Target, NADH dehydrogenase [ubiquinone] 1 alpha subcomplex subunit 2 from Protostomia: MAANAAKALRFGPRLKELRIHLCQKTPASQGVREFIETHYVPVKQSNPNFPILIRECSDIQPRVWARYEFGQESSSSLSNLSKDEVMKVVTQMATA

Starting design, a 112-residue nanobody: EVQLVESGGGLVQAGGSLRLSCVASGIISESTVLAWYRQPPGNERDWVATIYEDDTIYADSVKGRFTVSRDNAKNTLYLQMNSLEPEDTATYYCWDGFDNIWGQGTLVTVSS

The predicted pose of the binder on its target:
Amino acid sequence: MAANAAKALRFGPRLKELRIHLCQKTPASQGVREFIETHYVPVKQSNPNFPILIRECSDIQPRVWARYEFGQESSSSLSNLSKDEVMKVVTQMATA
Amino acid sequence: EVQLVESGGGLVQAGGSLRLSCVASGIISESTVLAWYRQPPGNERDWVATIYEDDTIYADSVKGRFTVSRDNAKNTLYLQMNSLEPEDTATYYCWDGFDNIWGQGTLVTVSS
Repeated sequence: MAANAAKALRFGPRLKELRIHLCQKTPASQGVREFIETHYVPVKQSNPNFPILIRECSDIQPRVWARYEFGQESSSSLSNLSKDEVMKVVTQMATA
Repeated sequence: EVQLVESGGGLVQAGGSLRLSCVASGIISESTVLAWYRQPPGNERDWVATIYEDDTIYADSVKGRFTVSRDNAKNTLYLQMNSLEPEDTATYYCWDGFDNIWGQGTLVTVSS
């Protein structure tokens, strides 16, 4: 049911770019793949002008990178997180 | 359409405490992303804390001193600020990430 699709995250005022790296097949990236399948389109529709870069590579550990104003950057591991845990990490990064 | 109104700001001495409130005119829920930001005089708006579902997340500069909470029955977001420092002086804003709505802000001044 799509009743909650309208609750997509809006990015905070400091965020300039979000990058997500994952592997297309490994268990460590399963939660990230599910996050993308479920949430990418609603999040992009809520943030149409923000770059969200999704990169798939063989045998990498999944990770999210954020670039903020004034050249500040941060990253966090997404390895072995569930879809919901990935959403929480992305929310923390996007609102900082 | 949700409207947000902050209150509770004021003048306090270093080491003191304040509790800020943000009352929403509409319904908020566990699915709503709510956050506190602050803008020090003459500076850019900085992130303070976010609450999403039951998880709370804090900027390093306030961790251990500030606590965010939510009362969904009252449509209110709170920020408990303890051990205040002069560097905490700022206008504090609440933000609803679902609708991208900001309150008007409440000024907190911490004197040394």

The site on the target combined two ends of its chain. Near the N-terminus, helical Asn4, Ala5 and Ala8 led into a loop running from Leu9 to Arg14. Near the C-terminus, a helix presented Lys88, Thr91, Gln92 and Thr95, followed by Ala96. Loop residues Met1 and Phe70 completed the surface.

All structures were computed, and computation, not experiment, decided whether a change strengthened, weakened or maintained binding. Every substitution was made in the nanobody, which is numbered sequentially along its chain, and each variant was compared with the best design up to that point, called the parent. The starting design could not be placed on the target with confidence.

## Trial 1

I57Y in CDR2 and G97Y in CDR3 were together predicted to be damaging. Both introduced a large aromatic ring, one replacing a branched aliphatic group and the other a flexible glycine. Neither parent nor variant had a reliable pose, so no contact could account for the decline.

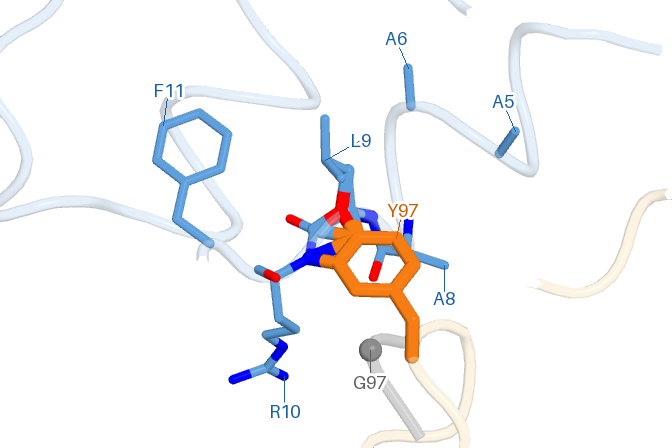
G97Y near target Ala5, Ala6 and Ala8 to Phe11, with the old side chain gray, the new one orange and target residues blue, as in all close-ups. The close-ups each come from a single predicted structure, whose polar contacts are dashed; a bond that most other predictions lack is treated as absent in the text.

## Trial 2

The variant carrying Y52F and F98E scored below the parent. It lacked a hydroxyl in CDR2 and had a carboxylate in place of a CDR3 ring. Its position on the target remained uncertain, leaving the cause unknown.

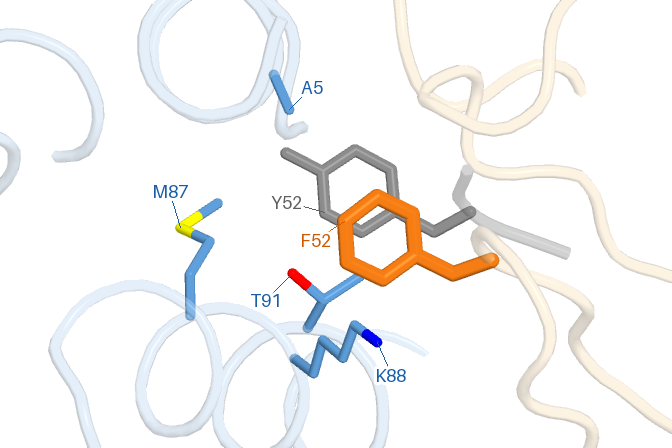
Y52F with target Ala5, Met87, Lys88 and Thr91.

## Trial 3

With I57R and F98A, the nanobody was predicted to bind more weakly. Two hydrophobic side chains gave way to a long cation and a methyl group. Losing nonpolar surface may have mattered, but there was no dependable complex in which to check this.

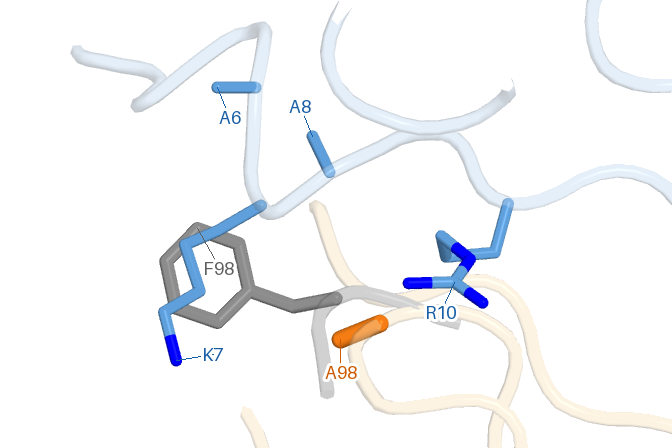
F98A with target Ala6, Lys7, Ala8 and Arg10.

## Trial 4

Pairing E53T with F98E also gave a design that scored below the parent. In effect, a negative charge moved from CDR2 to CDR3, and no trustworthy pose emerged. F98E had now featured in two unfavorable pairs, though never alone.

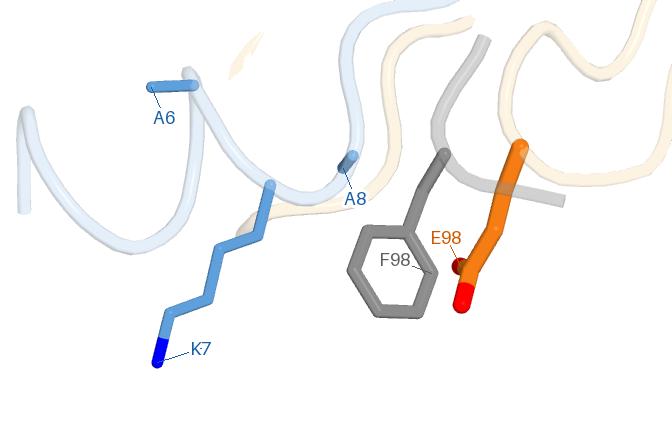
F98E with target Ala6, Lys7 and Ala8.

## Trial 5

W95F and D99K, both in CDR3, were predicted to weaken binding. The first shrank an aromatic side chain and the second reversed a charge. The binding mode was still unresolved, and the starting design remained the parent.

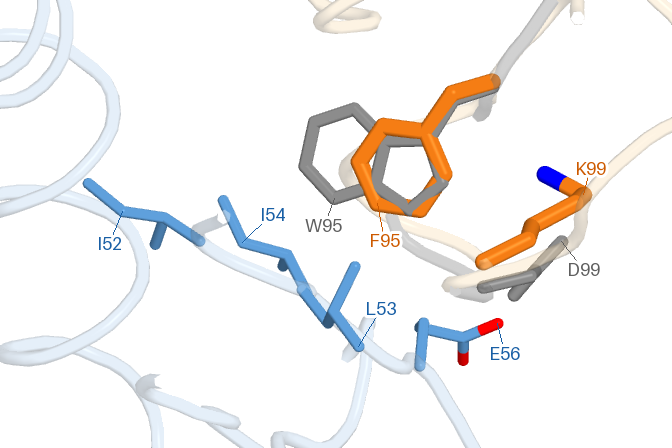
W95F and D99K with target Ile52, Leu53, Ile54 and Glu56, the old binder overlaid on the new pose.

## Trial 6

The CDR2 substitutions E53M and I57F were predicted to be advantageous. A defined pose now appeared, in which nanobody Phe57 lay against Lys88 and Gln92 of the target's C-terminal helix. A flat ring can rest on the methylene groups of such long polar side chains, which may explain its fit. Met53 made no persistent contact, but removing the glutamate could have helped indirectly. Both substitutions were carried forward.

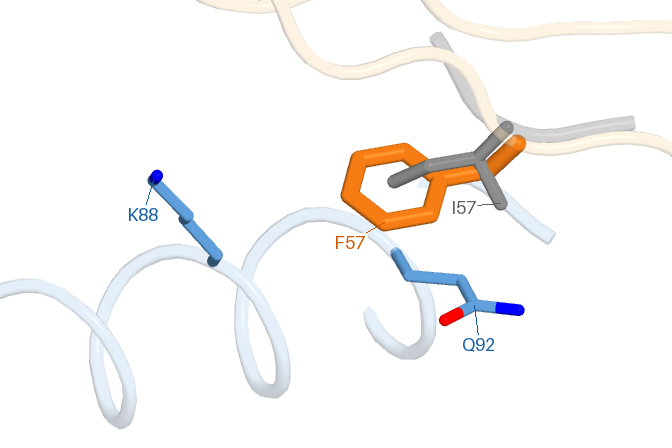
I57F with target Lys88 and Gln92.

## Trial 7

Y52F and D54G were predicted to be tolerated, scoring about level with the parent. Nanobody Tyr52 had packed against target Met87, Lys88 and Thr91, and Phe52 kept Met87 and Thr91. Position 54 had no stable contact as either aspartate or glycine. The hydroxyl and carboxylate thus seemed dispensable in this pose, but the parent was retained.

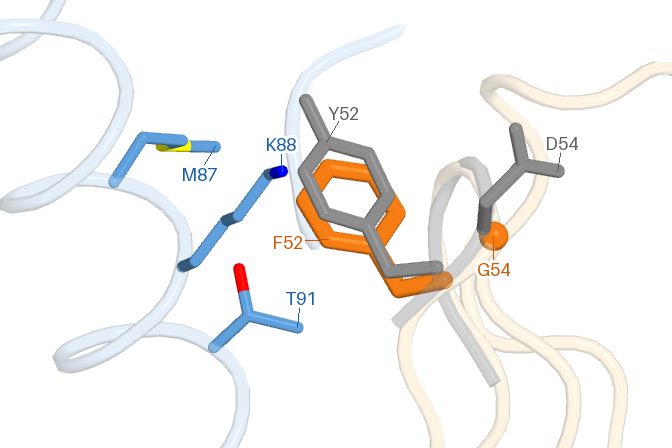
Y52F and D54G with target Met87, Lys88 and Thr91.

## Trial 8

Combining F57Y with W95E produced a variant that scored far below the parent. Nanobody Trp95 had covered target Arg10, Phe11, Gly12 and Thr95, while Phe57 rested on Lys88 and Gln92. The variant could no longer be placed reliably. Exchanging a broad indole for a charged group was the more drastic change, although the added hydroxyl at position 57 may also have contributed.

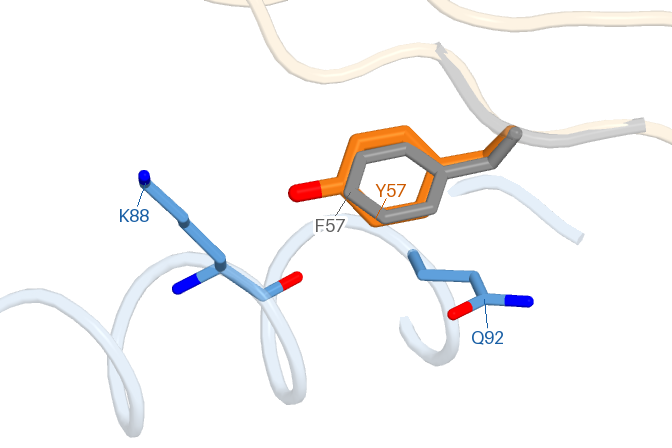
F57Y with target Lys88 and Gln92, the variant overlaid on the earlier design's pose.

## Trial 9

G97I with F98Y was predicted to be severely damaging. In the parent, nanobody Gly97 formed a backbone-to-backbone hydrogen bond with target Arg10, and Phe98 packed against Lys7, Ala8 and Leu9. The variant had no well-defined pose. A β-branched residue could have hindered the close approach of the two backbones, but its effect was not separable from that of the tyrosine.

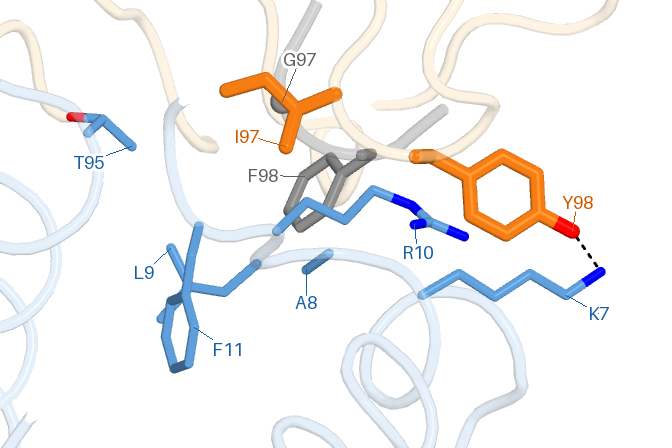
G97I and F98Y with target Lys7 to Phe11 and Thr95.

## Trial 10

The nanobody was predicted to bind much more weakly with Y52R and F57N. These removed the CDR2 rings that had lain along the target helix, Tyr52 on Met87, Lys88 and Thr91, and Phe57 on Lys88 and Gln92. The pose became uncertain. Polar replacements presumably offered poorer packing, and the arginine may have been repelled by target Lys88.

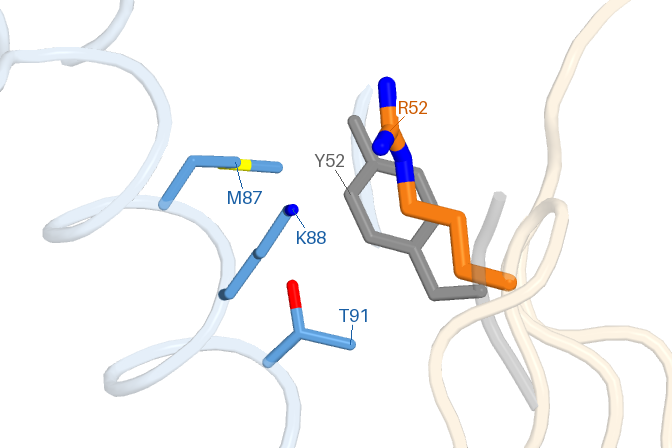
Y52R with target Met87, Lys88 and Thr91, the variant overlaid on the earlier design's pose.

## Trial 11

D55L and F98Y together scored below the parent. Nanobody Asp55 had packed against target Lys88 and formed a salt bridge with it, which leucine cannot do. Phe98, previously against target Lys7 to Leu9, again gained a hydroxyl. With no reliable pose for the variant, the missing charge pair was a plausible but unproven cause.

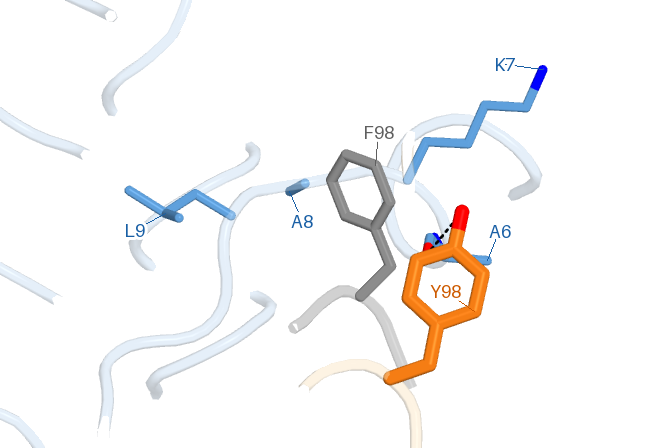
F98Y with target Ala6, Lys7, Ala8 and Leu9.

## Trial 12

D54E and F57L were predicted to reduce binding sharply. Nanobody Asp54 had made no lasting contact, whereas Phe57 had engaged target Lys88 and Gln92, and the variant lost the defined pose. Leucine is hydrophobic but smaller and not planar, suggesting that position 57 needed more than nonpolar character. A cost from the longer acid at position 54 could not be excluded.

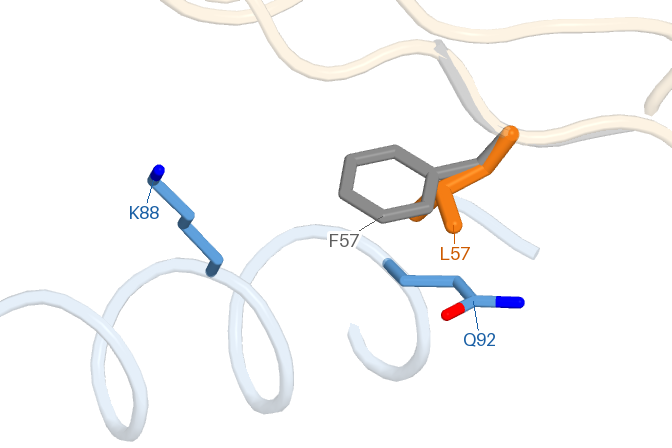
F57L with target Lys88 and Gln92, the variant overlaid on the earlier design's pose.

## Trial 13

The variant with F98D and D99E was predicted to bind more tightly. Previously, nanobody Phe98 had packed against target Lys7 to Leu9 and Asp99 had formed a salt bridge with Lys7. Asp98 now took over that bridge and hydrogen-bonded through its backbone to target Arg10, while Glu99 had no steady partner.

The pose also shifted. Nanobody Val33 moved from target Thr91 to Arg10, Trp47 moved from Thr95 to Gln92, Tyr37 reached Arg14, and Tyr52 left Met87. An acid suited this basic stretch of the target, but the gain may have come from the wider rearrangement, and F98E had not helped in its earlier pairings. This variant became the parent.

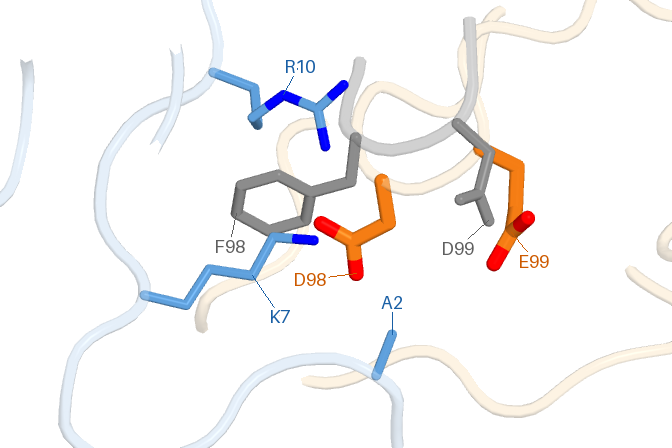
F98D and D99E with target Ala2, Lys7 and Arg10, the old binder overlaid on the new pose.

## Trial 14

Y52F and D54G, applied to this new parent, scored far above it. Nanobody Tyr52 had packed against target Leu9 and Thr91 and hydrogen-bonded to the Leu9 backbone. Phe52 gave up that bond but kept the packing and extended it to Ala5 and Ala8. Nanobody Met53 also reached target Ala5, while Asp98 lost its backbone hydrogen bond to Arg10.

The same pair had been neutral in trial 7. The shifted pose had probably brought position 52 to a nonpolar patch better suited to a plain phenyl ring. Gly54 made no steady contact, though its flexibility may have helped CDR2 settle. Both substitutions were kept.

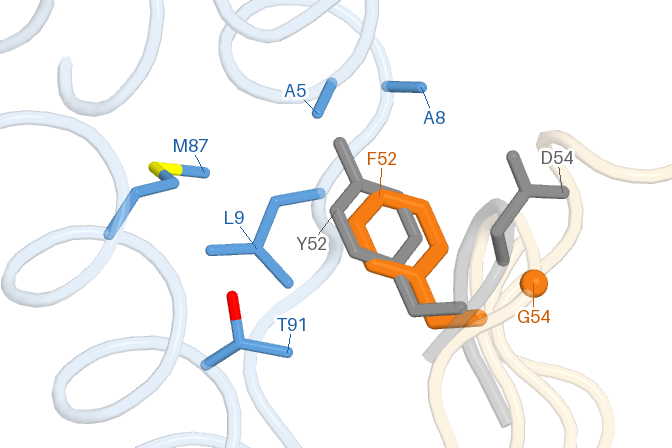
Y52F and D54G with target Ala5, Ala8, Leu9, Met87 and Thr91.

## Trial 15

D55S combined with F57W was predicted to be strongly damaging. Nanobody Ser55 only grazed target Lys88, where Asp55 had made a salt bridge. Trp57 retained Lys88 and Gln92 but lacked the contact Phe57 had made with Thr91. The pose shifted, and nanobody Val33 lost target Thr95. The missing charge, the bulkier ring or both could have unsettled the fit along the helix.

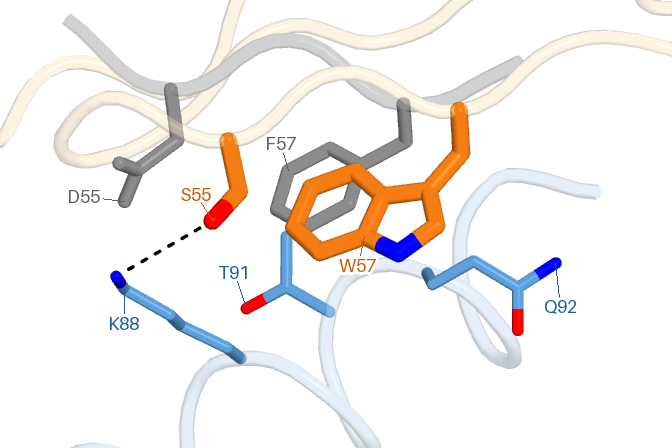
D55S and F57W with target Lys88, Thr91 and Gln92.

## Trial 16

With S31A in CDR1 and G97Y, the design scored far below the parent. Nanobody Ser31 and Gly97 had only brushed target Ala8 and Arg10, respectively, yet the variant had no dependable pose. Such light contacts did not explain the loss. Every variant that enlarged Gly97 fared worse, hinting at a need for space or backbone flexibility there, although each carried a second substitution.

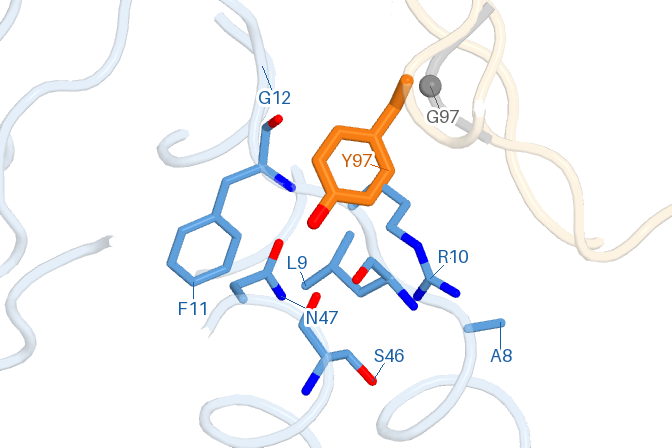
G97Y with target Ala8 to Gly12, Ser46 and Asn47, the variant overlaid on the earlier design's pose.

## The best design and the target's preferences

The best design came from trial 14 and carried Y52F, E53M, D54G, I57F, F98D and D99E. It scored far above the starting design, and its interface was predicted with confidence.

Final sequence: EVQLVESGGGLVQAGGSLRLSCVASGIISESTVLAWYRQPPGNERDWVATIFMGDTFYADSVKGRFTVSRDNAKNTLYLQMNSLEPEDTATYYCWDGDENIWGQGTLVTVSS

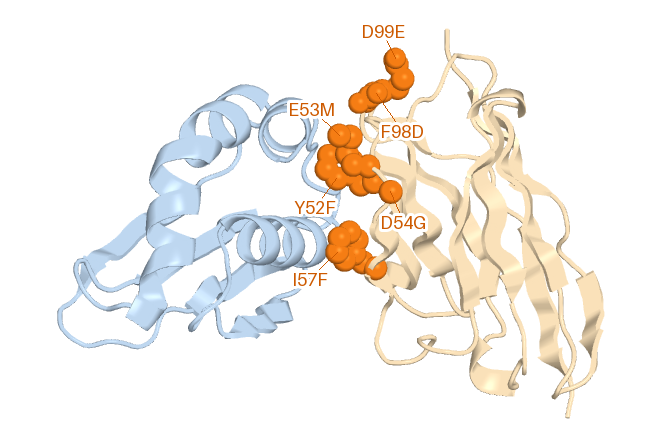
The whole final complex, with the target pale blue, the binder pale orange and side chains that differ from the start as orange spheres.

The predictions favored a nanobody whose CDR2 bridged the target's two terminal helices. Phenylalanine at position 52 covered target Ala5, Ala8, Leu9 and Thr91, with methionine at 53 beside Asn4 and Ala5. A second phenylalanine at 57 lay on target Lys88, Thr91 and Gln92, and aspartate at 55 paired with Lys88.

Unchanged residues supplied the rest of the modelled interface. Nanobody Val33 packed against target Leu9, Arg10 and Thr95, and Thr50 and Tyr37 hydrogen-bonded to Thr95, the latter to its backbone. Nanobody Tyr37, Trp95 and Trp102 surrounded target Pro13, while Trp47 met Gln92 and Ala96, and Glu44 met Phe70. Acids at 98 and 99 and glycine at 54 accompanied the gains without being among the final design's main contacts.

The predictions disfavored variants that replaced Phe57, removed the charge at 55, put arginine at 52, gave up Trp95 or enlarged Gly97. Because substitutions were always paired, these remain inferences about individual positions. Overall, the models favored phenyl rings on the helices, an acid beside target Lys88, aromatic residues around Pro13 and no added bulk at nanobody position 97.